A phenylalanine sits among the β-strands that form the binding site on the ATP synthase epsilon chain from Leptotrichiaceae. The same strands carry leucines, an isoleucine, a valine and several charged side chains, and the adjoining loops complete the site. A 91-residue minibinder is modelled against this surface, with its second and third helices making the contacts.

Target sequence: MAKSFNIEAITPSGVTFSTTAEFLKLRTVNGDIGIMADHMPLVTELSYGEMIVKQEKGEEVRYYIDGGFMEVNKERVLILGDEIIESSQIDIERAQREKEVEESKLSKLKEEEDIARANKKIQENLMKIKIGSR

Starting binder sequence: GETIKQRILRRADRLFRETEFRSQEDVFDAVRDFGRNNRRDRYQVLREISEEERERFLDDFHELMTTMVGVILGEATNDDVLRVVERIRRQ

Here is the predicted structure of the unmutated complex.
């Protein structure tokens, strides 16, 4: 029987989920990290990507997260993300359309910052499509 | 001079004393940015303090972040954050 810990995931819309988990894997700006019960305290910035939560009953749930902030302490794991979407809830057709809109903009953009922003949006939508197509 | 810990606390104080948040999204953005902007300084503090002080600092930072999250959720007020800041300063 694996030891568990609490996760609270929050977006601007409020609490996305609050659950008890045995394992959490997600991408930080320094690479992928796995969290289990009794993990040492940690504060880190998150990158966009897949977040995997293995719930206490053995169920594994996958999410798209667009980056954010994570705090790990003895009492719980806190995740702040601008967007956190369960894989089954990802609108793949919308992500495809948004990707195509950003791609069509690229050839017309001249400012380096605008090009970078468009490319980031393309990569985020590709990730959503990948995660949602599982 | 101002220590790195004092700088973190000043940023929290300024943010919650000087900002009139208009929406839950505004509070969320502020707290997220505070966490991101203080990540490097937090690591710097941990390298400079003793192991005995480390646990207290981590507990203090946890309480500060938890209280800020309470403001996001409507369970705490700006004054609750300011009170936590002041308590930590007096240690």
């Amino acid at each position: 029987m694996a030891k568990s810990f609490n996760i609270e995931a929050i977006t601007p819309s409020g609490v996305t989920f609050s659950t008890t988990a045995e394992f959490l894997k997600l991408r930080t700006v320094n690479g992928d990290i796995g969290i289990m019960a009794d993990h040492m305290p940690l504060v880190t910035e998150l990158s966009y990507g897949e977040m995997i939560v293995k719930q206490e009953k053995g169920e594994e749930v996958r999410y798209y997260i667009d980056g954010g902030f994570m705090e790990v302490n003895k009492e719980r794991v806190l995740i702040l993300g601008d967007e956190i979407i369960e894989s089954s809830q990802i609108d793949i057709e919308r992500a495809q359309r948004e990707k195509e809109v950003e791609e069509s903009k690229l050839s017309k953009l001249k400012e380096e910052e605008d090009i970078a922003r468009a490319n980031k949006k393309i990569q985020e939508n590709l990730m959503k499509i990948k995660i949602g197509s599982r | 001079g101002e220590t790195i810990k004092q700088r973190i606390l000043r940023r929290a104080d300024r943010l919650f004393r000087e900002t009139e948040f208009r929406s839950q999204e505004d509070v969320f953005d502020a707290v997220r940015d505070f966490g991101r902007n203080n990540r490097r300084d937090r690591y710097q503090v941990l390298r400079e303090i003793s192991e005995e002080e480390r646990e207290r600092f981590l507990d203090d930072f946890h309480e500060l972040m938890t209280t800020m999250v309470g403001v996001i959720l409507g369970e705490a007020t700006n004054d609750d954050v300011l009170r936590v800041v002041e308590r930590i300063r007096r240690q």

All structures here are computed, and every change in binding reflects how a prediction rates the variant's interface, with nothing measured. Each variant edits the binder and is compared with the working design, the best one so far, which is initially the starting sequence.

## Phe28Ser

Phe28, on the binder's second helix, lies against target Ile10, Thr11, Pro12, Leu80, Gly81 and Asp82. With serine in its place, the variant scores far below the working design, and the prediction cannot place the binder reliably. A small hydroxyl side chain probably leaves bare the largely nonpolar patch that the ring covered.

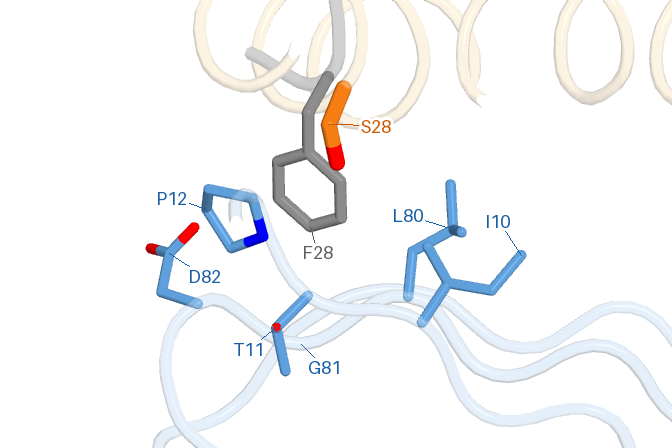
Phe28Ser laid onto the earlier pose beside target Ile10, Pro12 and Leu80, with the old side chain gray, the new one orange and target residues blue. These views use one predicted model apiece and draw its polar contacts as dashes; the text goes by what most predictions agree on, which may be fewer bonds.

## His62Arg

On the third helix, His62 hydrogen-bonds to target Glu71 and Asn73 and also rests against the asparagine. Exchanging it for arginine is predicted to be deleterious, and no dependable pose emerges. Arginine could in principle pair with the glutamate, but it may be too long to reproduce the compact ring's hydrogen bonds.

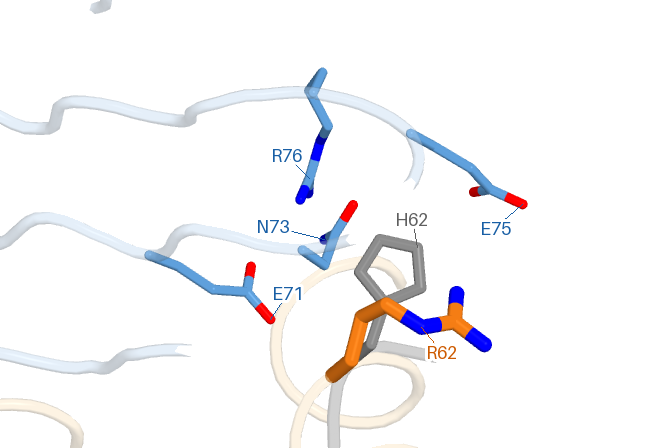
His62Arg with target Glu71, Asn73, Glu75 and Arg76.

## Ile72Thr

Ile72, further along the third helix, only grazes target Ile10. The threonine variant scores below the working design and has no well-defined binding mode. So light a contact hardly explains the result, though a more polar side chain might disturb the binder's own packing.

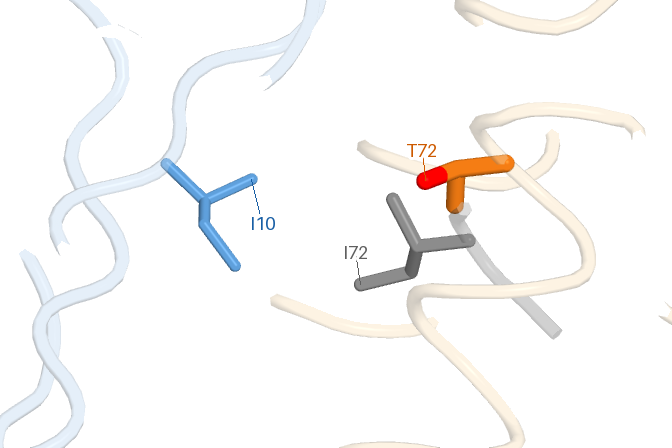
Ile72Thr beside target Ile10.

## Gly35Lys

Gly35, in the second helix, makes glancing contact with target Phe69. Lysine here is predicted to be strongly deleterious, leaving the binder's placement uncertain. The helix probably passes so close to the target that a long, charged side chain has nowhere to go.

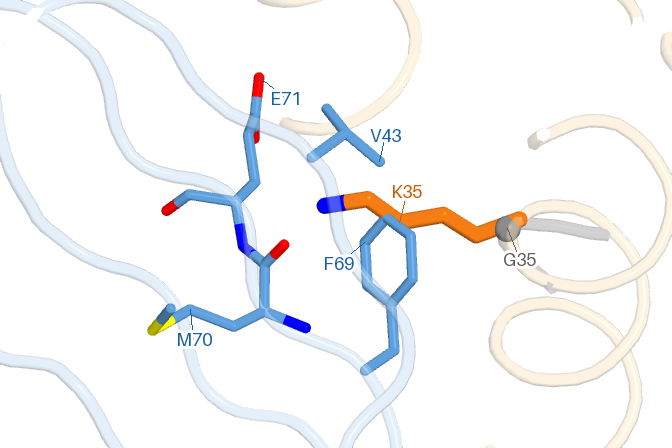
Gly35Lys laid onto the earlier pose, with target Val43, Phe69, Met70 and Glu71.

## Glu25Arg/Asp29Thr/Arg47Glu/Leu58Glu

In the second helix, Glu25 rests on target Pro12, Asp29 lies near the like-charged target Asp82, and Arg47 has no lasting partner on the target. Leu58, in the third helix, leans on target Pro41. Together the four edits score far above the working design, and all are carried forward.

Arg25 still meets Pro12, Glu58 just brushes Pro41, and neither Thr29 nor Glu47 holds a steady contact. Elsewhere, binder Arg42 gains a salt bridge to target Glu71, binder Tyr43 settles on target Val43, and binder Leu73 reaches target Gly14. Relief of repulsion near Asp82 is a plausible contributor, but no single edit can be credited.

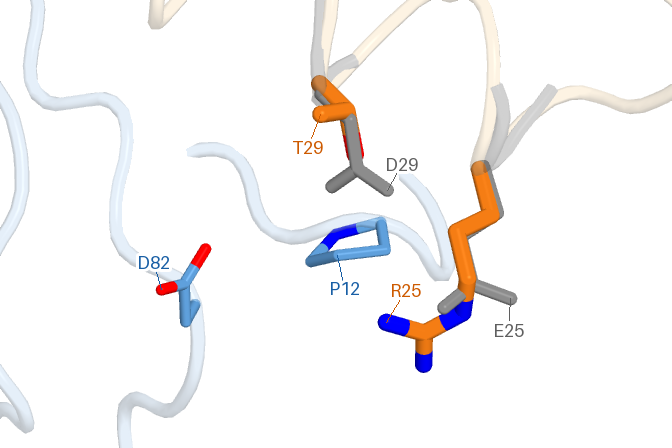
Glu25Arg and Asp29Thr with target Pro12 and Asp82.

## Gln24Met/Phe28Leu/Val31Ile/Val69Trp

Binder Gln24 skims the target loop from Pro12 to Gly14, Phe28 covers the patch around target Ile10 and Leu80, and Val31 lightly touches that leucine. Binder Val69, on the third helix, sits against target Ile10 and Leu78. The combination scores far below the working design and yields no trustworthy pose. Losing the ring at 28 or crowding position 69 could each be responsible, and the effects cannot be separated.

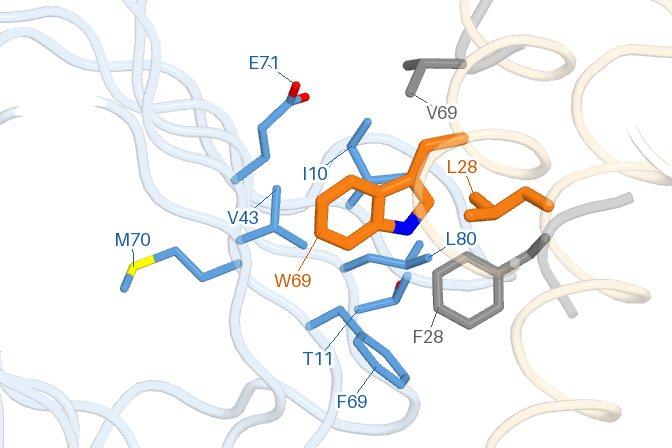
Phe28Leu and Val69Trp among target residues including Ile10, Val43, Phe69 and Leu80.

## Tyr43Arg

Binder Tyr43, in the second helix, lies against target Val43 and hydrogen-bonds to its backbone. Replacing it with arginine is predicted to be highly deleterious. The new side chain finds no stable partner, and binder Arg42 loses its salt bridge to target Glu71. A rigid ring with a hydroxyl probably suits this spot because it can cover the valine and reach the backbone at once.

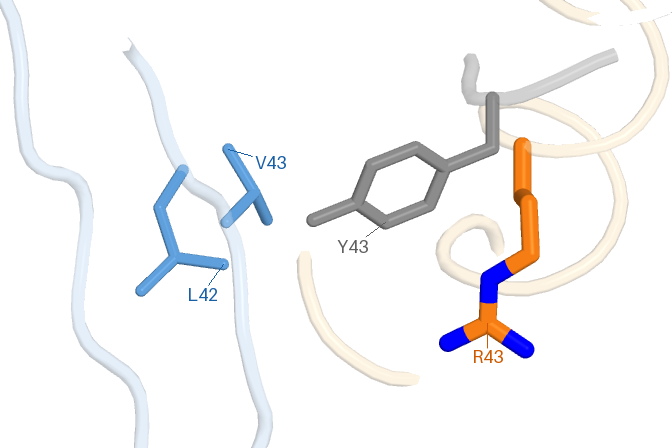
Tyr43Arg with target Leu42 and Val43.

## Val69Ala

This edit trims binder Val69, which contacts target Ile10 and Leu78. The variant scores below the working design. Alanine keeps Leu78 but no longer reaches Ile10, suggesting that the valine's methyl groups fill useful space. Binder Arg39 gains a hydrogen bond to the backbone of target Val43, while binder Tyr43 stops packing on that valine and the bridge from binder Arg42 to target Glu71 disappears.

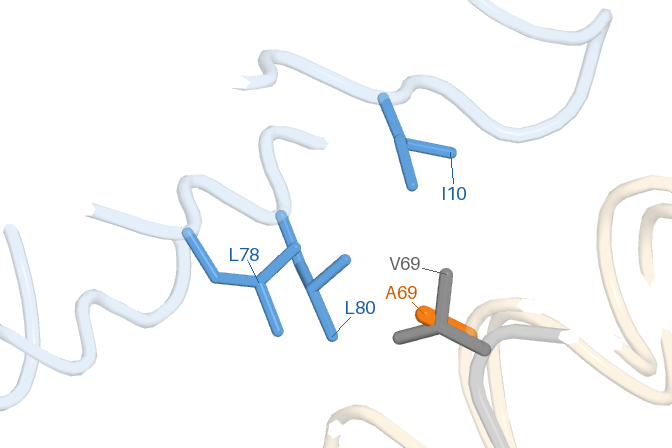
Val69Ala with target Ile10, Leu78 and Leu80.

## Phe28Trp

Here a larger aromatic replaces binder Phe28 on the patch spanning target Ile10 to Pro12 and Leu80 to Asp82. The edit is predicted to be deleterious. Tryptophan keeps those neighbours and adds a hydrogen bond to the Ile10 backbone. At target Glu71, however, binder Phe61 moves into contact and the salt bridge from binder Arg42 is lost. The bulkier ring may shift the whole helix, so that a local gain costs fit elsewhere.

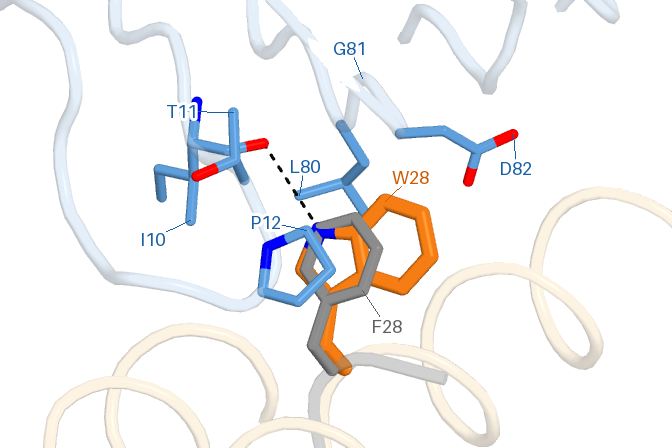
Phe28Trp with target Ile10, Thr11, Pro12, Leu80, Gly81 and Asp82.

## Glu55Arg

Glu55, on the binder's third helix, forms a salt bridge with target Lys74. Reversing its charge gives a variant that scores below the working design. Arg55 makes no persistent contact, and binder Arg42 again parts from target Glu71. A positive side chain facing the lysine is a likely source of the penalty.

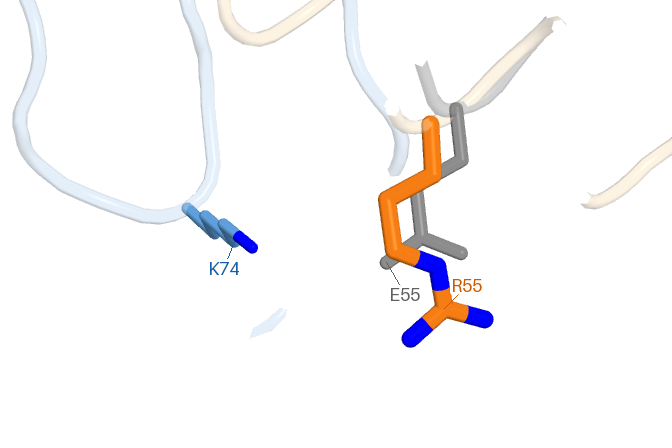
Glu55Arg beside target Lys74.

## Met65Ser

In the working design, Met65 of the third helix makes only marginal contact with target Phe69 and Glu71. Serine is predicted to be beneficial, and the edit joins the working design. Its hydroxyl hydrogen-bonds to Glu71, so in this setting a short polar side chain may serve better than a long one that is loosely packed.

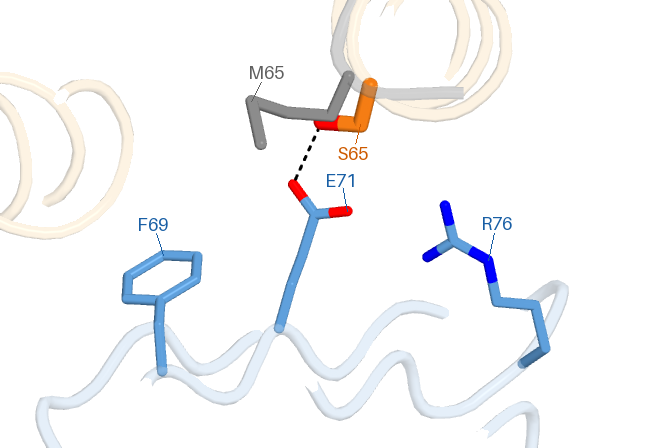
Met65Ser with target Phe69, Glu71 and Arg76.

## Arg36Phe

Arg36, on the second helix, lies along target Glu45 and forms a salt bridge with it. Phenylalanine scores about level with the working design, which keeps its arginine. The ring still rests on Glu45, and binder Gln24 picks up a hydrogen bond to the backbone of target Pro12. The charge pair appears dispensable, perhaps because these contacts make up for it.

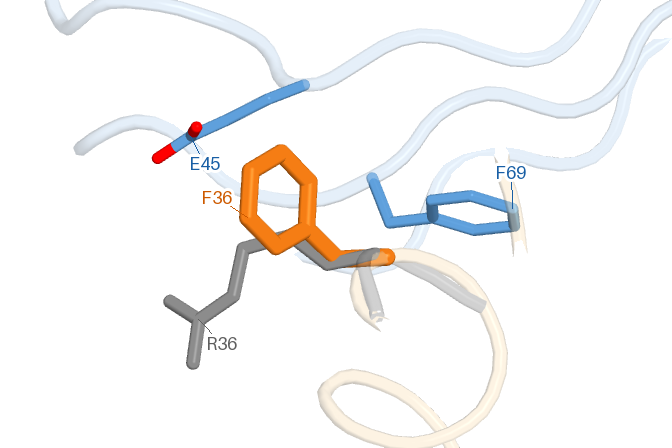
Arg36Phe with target Glu45 and Phe69.

## Arg42Val

Binder Arg42 both contacts target Val43 and pairs with target Glu71. Shortening it to valine is predicted to be deleterious. The new residue scarcely reaches Val43 and cannot form the salt bridge, although binder Phe61 now touches Glu71. Arginine probably suits the position by offering a long stem for packing as well as a charged tip.

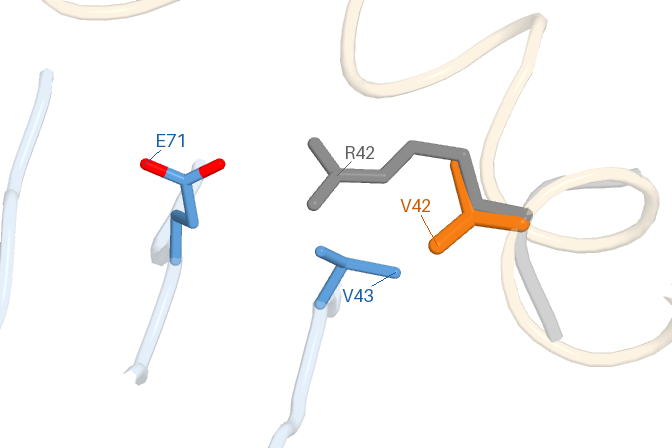
Arg42Val with target Val43 and Glu71.

## Glu55Asp

This edit shortens binder Glu55, the salt-bridge partner of target Lys74, while keeping its charge. It is predicted to be neutral and is not retained. Asp55 makes only faint contact with the lysine. Set beside the arginine variant, this suggests that the sign of the charge matters more than a close ion pair.

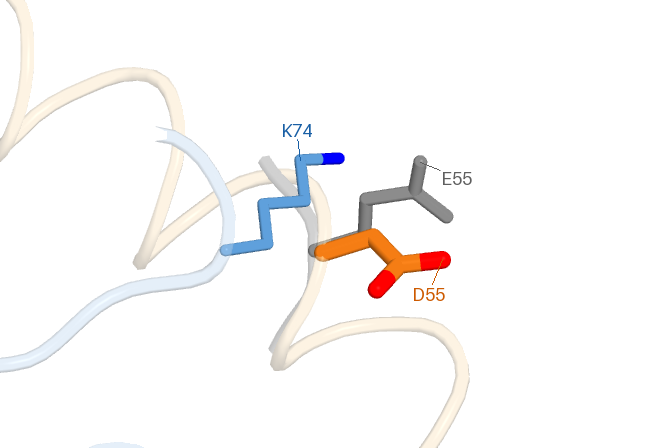
Glu55Asp beside target Lys74.

## Leu46Arg

Leu46, in the binder's second helix, just brushes target Pro41. The arginine variant scores much the same as the working design, so leucine stays. Arg46 has no consistent target contact, as might be expected of a tolerant position at the rim of the interface.

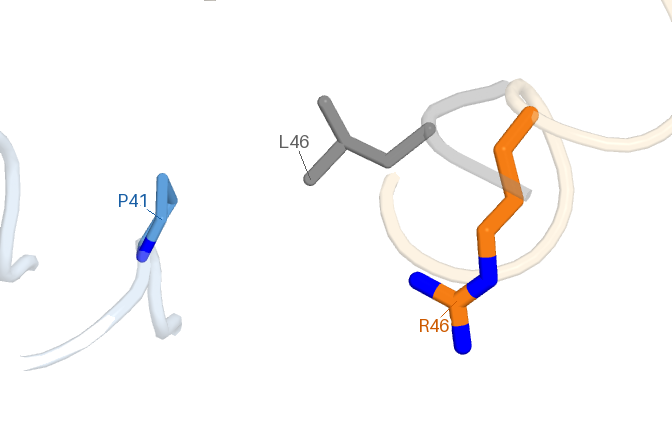
Leu46Arg beside target Pro41.

## Arg39Lys/Glu55Lys/Glu58Lys/Ser65Thr

Binder Arg39, in the second helix, lies against target Val43 and Thr44. On the third helix, Glu55 pairs with target Lys74, Glu58 rests on target Pro41, and Ser65 hydrogen-bonds to target Glu71. The set is predicted to be severely deleterious, with no reliable arrangement of the two chains. Turning two acids into lysines may repel Lys74, consistent with Glu55Arg, but the other edits could share the blame.

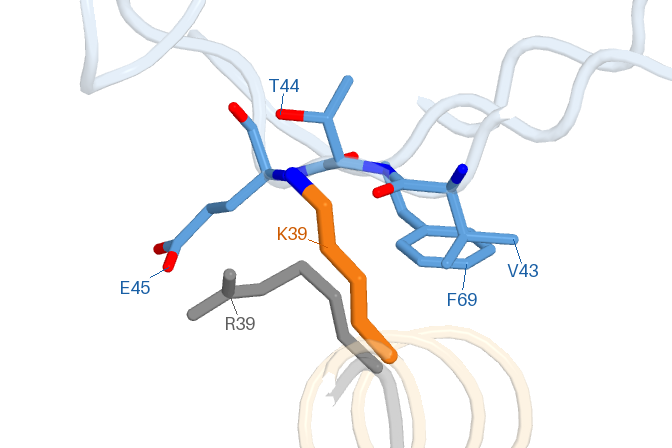
Arg39Lys laid onto the earlier pose, with target Val43, Thr44, Glu45 and Phe69.

## Arg39Ile

Now binder Arg39 is edited alone, at its contact with target Val43 and Thr44. Isoleucine scores above the working design and is carried forward. It keeps both neighbours and extends the packing to target Glu45 and Phe69. The arginine had no salt bridge here, and a branched hydrocarbon probably fits the valine and the aromatic ring better.

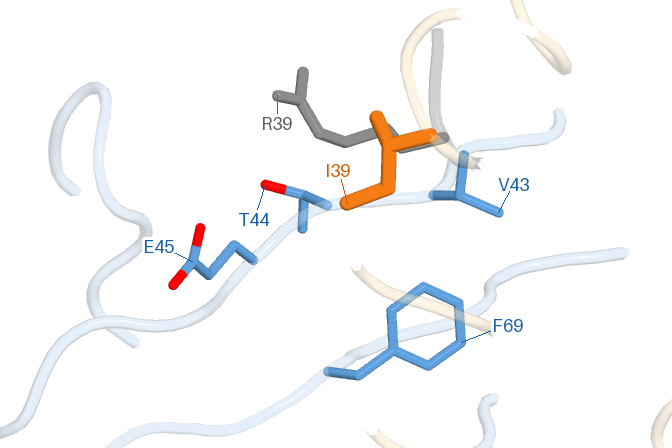
Arg39Ile with target Val43, Thr44, Glu45 and Phe69.

## Ser65Met

With Ile39 in place, this edit restores methionine where binder Ser65 hydrogen-bonds to target Glu71. The reversal is predicted to be neutral, and serine remains. Met65 now packs against target Phe69 and Glu71, while binder Arg42 loses its bridge to Glu71 and binder His62 its hydrogen bond to target Asn73. Better packing may offset the lost polar contacts, so serine's earlier advantage seems to depend on its surroundings.

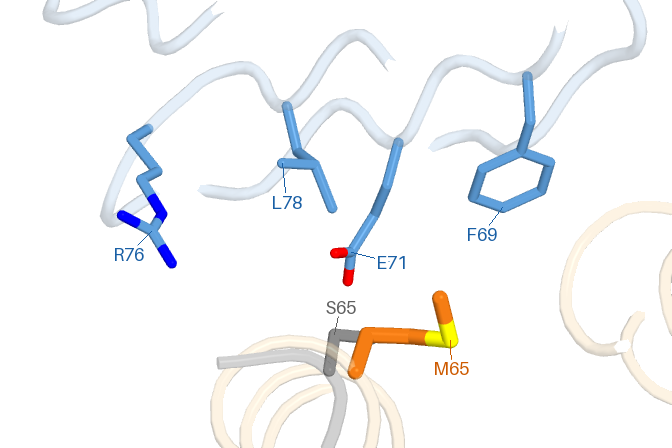
Ser65Met with target Phe69, Glu71, Arg76 and Leu78.

## The resulting design

The best design carries Glu25Arg/Asp29Thr/Arg39Ile/Arg47Glu/Leu58Glu/Met65Ser. It scores far above the starting design, and its interface is predicted with confidence.

Final binder sequence: GETIKQRILRRADRLFRETEFRSQRDVFTAVRDFGRNNIRDRYQVLEEISEEERERFEDDFHELSTTMVGVILGEATNDDVLRVVERIRRQ

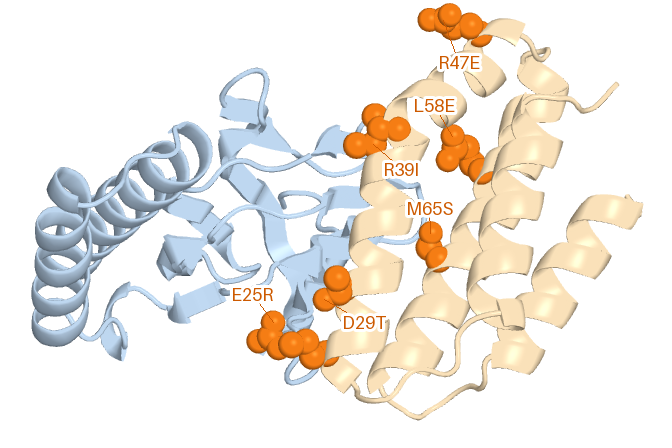
The final complex, with the target pale blue, the binder pale orange and side chains that differ from the start shown as orange spheres.

## What the target wants from a binder

The predictions favor well-fitted nonpolar side chains across the target's strands. At binder position 28, phenylalanine suits the patch around target Ile10, Pro12 and Leu80 better than serine or tryptophan. Binder Val69 spans target Ile10 and Leu78, Ile39 reaches from target Val43 to Phe69, and Tyr43 gives target Val43 both a ring and a backbone hydrogen bond. Glycine at 35 and isoleucine at 72 are worth keeping despite their light contacts.

Among the polar positions, the predictions favor binder Arg42 near target Glu71, His62 beside target Asn73, and either acid at 55 facing target Lys74. Position 65 accepts a hydrogen-bonding serine or, with Ile39 present, a methionine, and positions 36 and 46 tolerate the replacements tried. The changes to avoid are shrinking the nonpolar anchors, enlarging Phe28, putting a long charged side chain at 35, replacing Tyr43 or His62 with arginine, and pointing positive charge at target Lys74. Removing the acid opposite target Asp82 may also help, though that edit was only tested alongside others.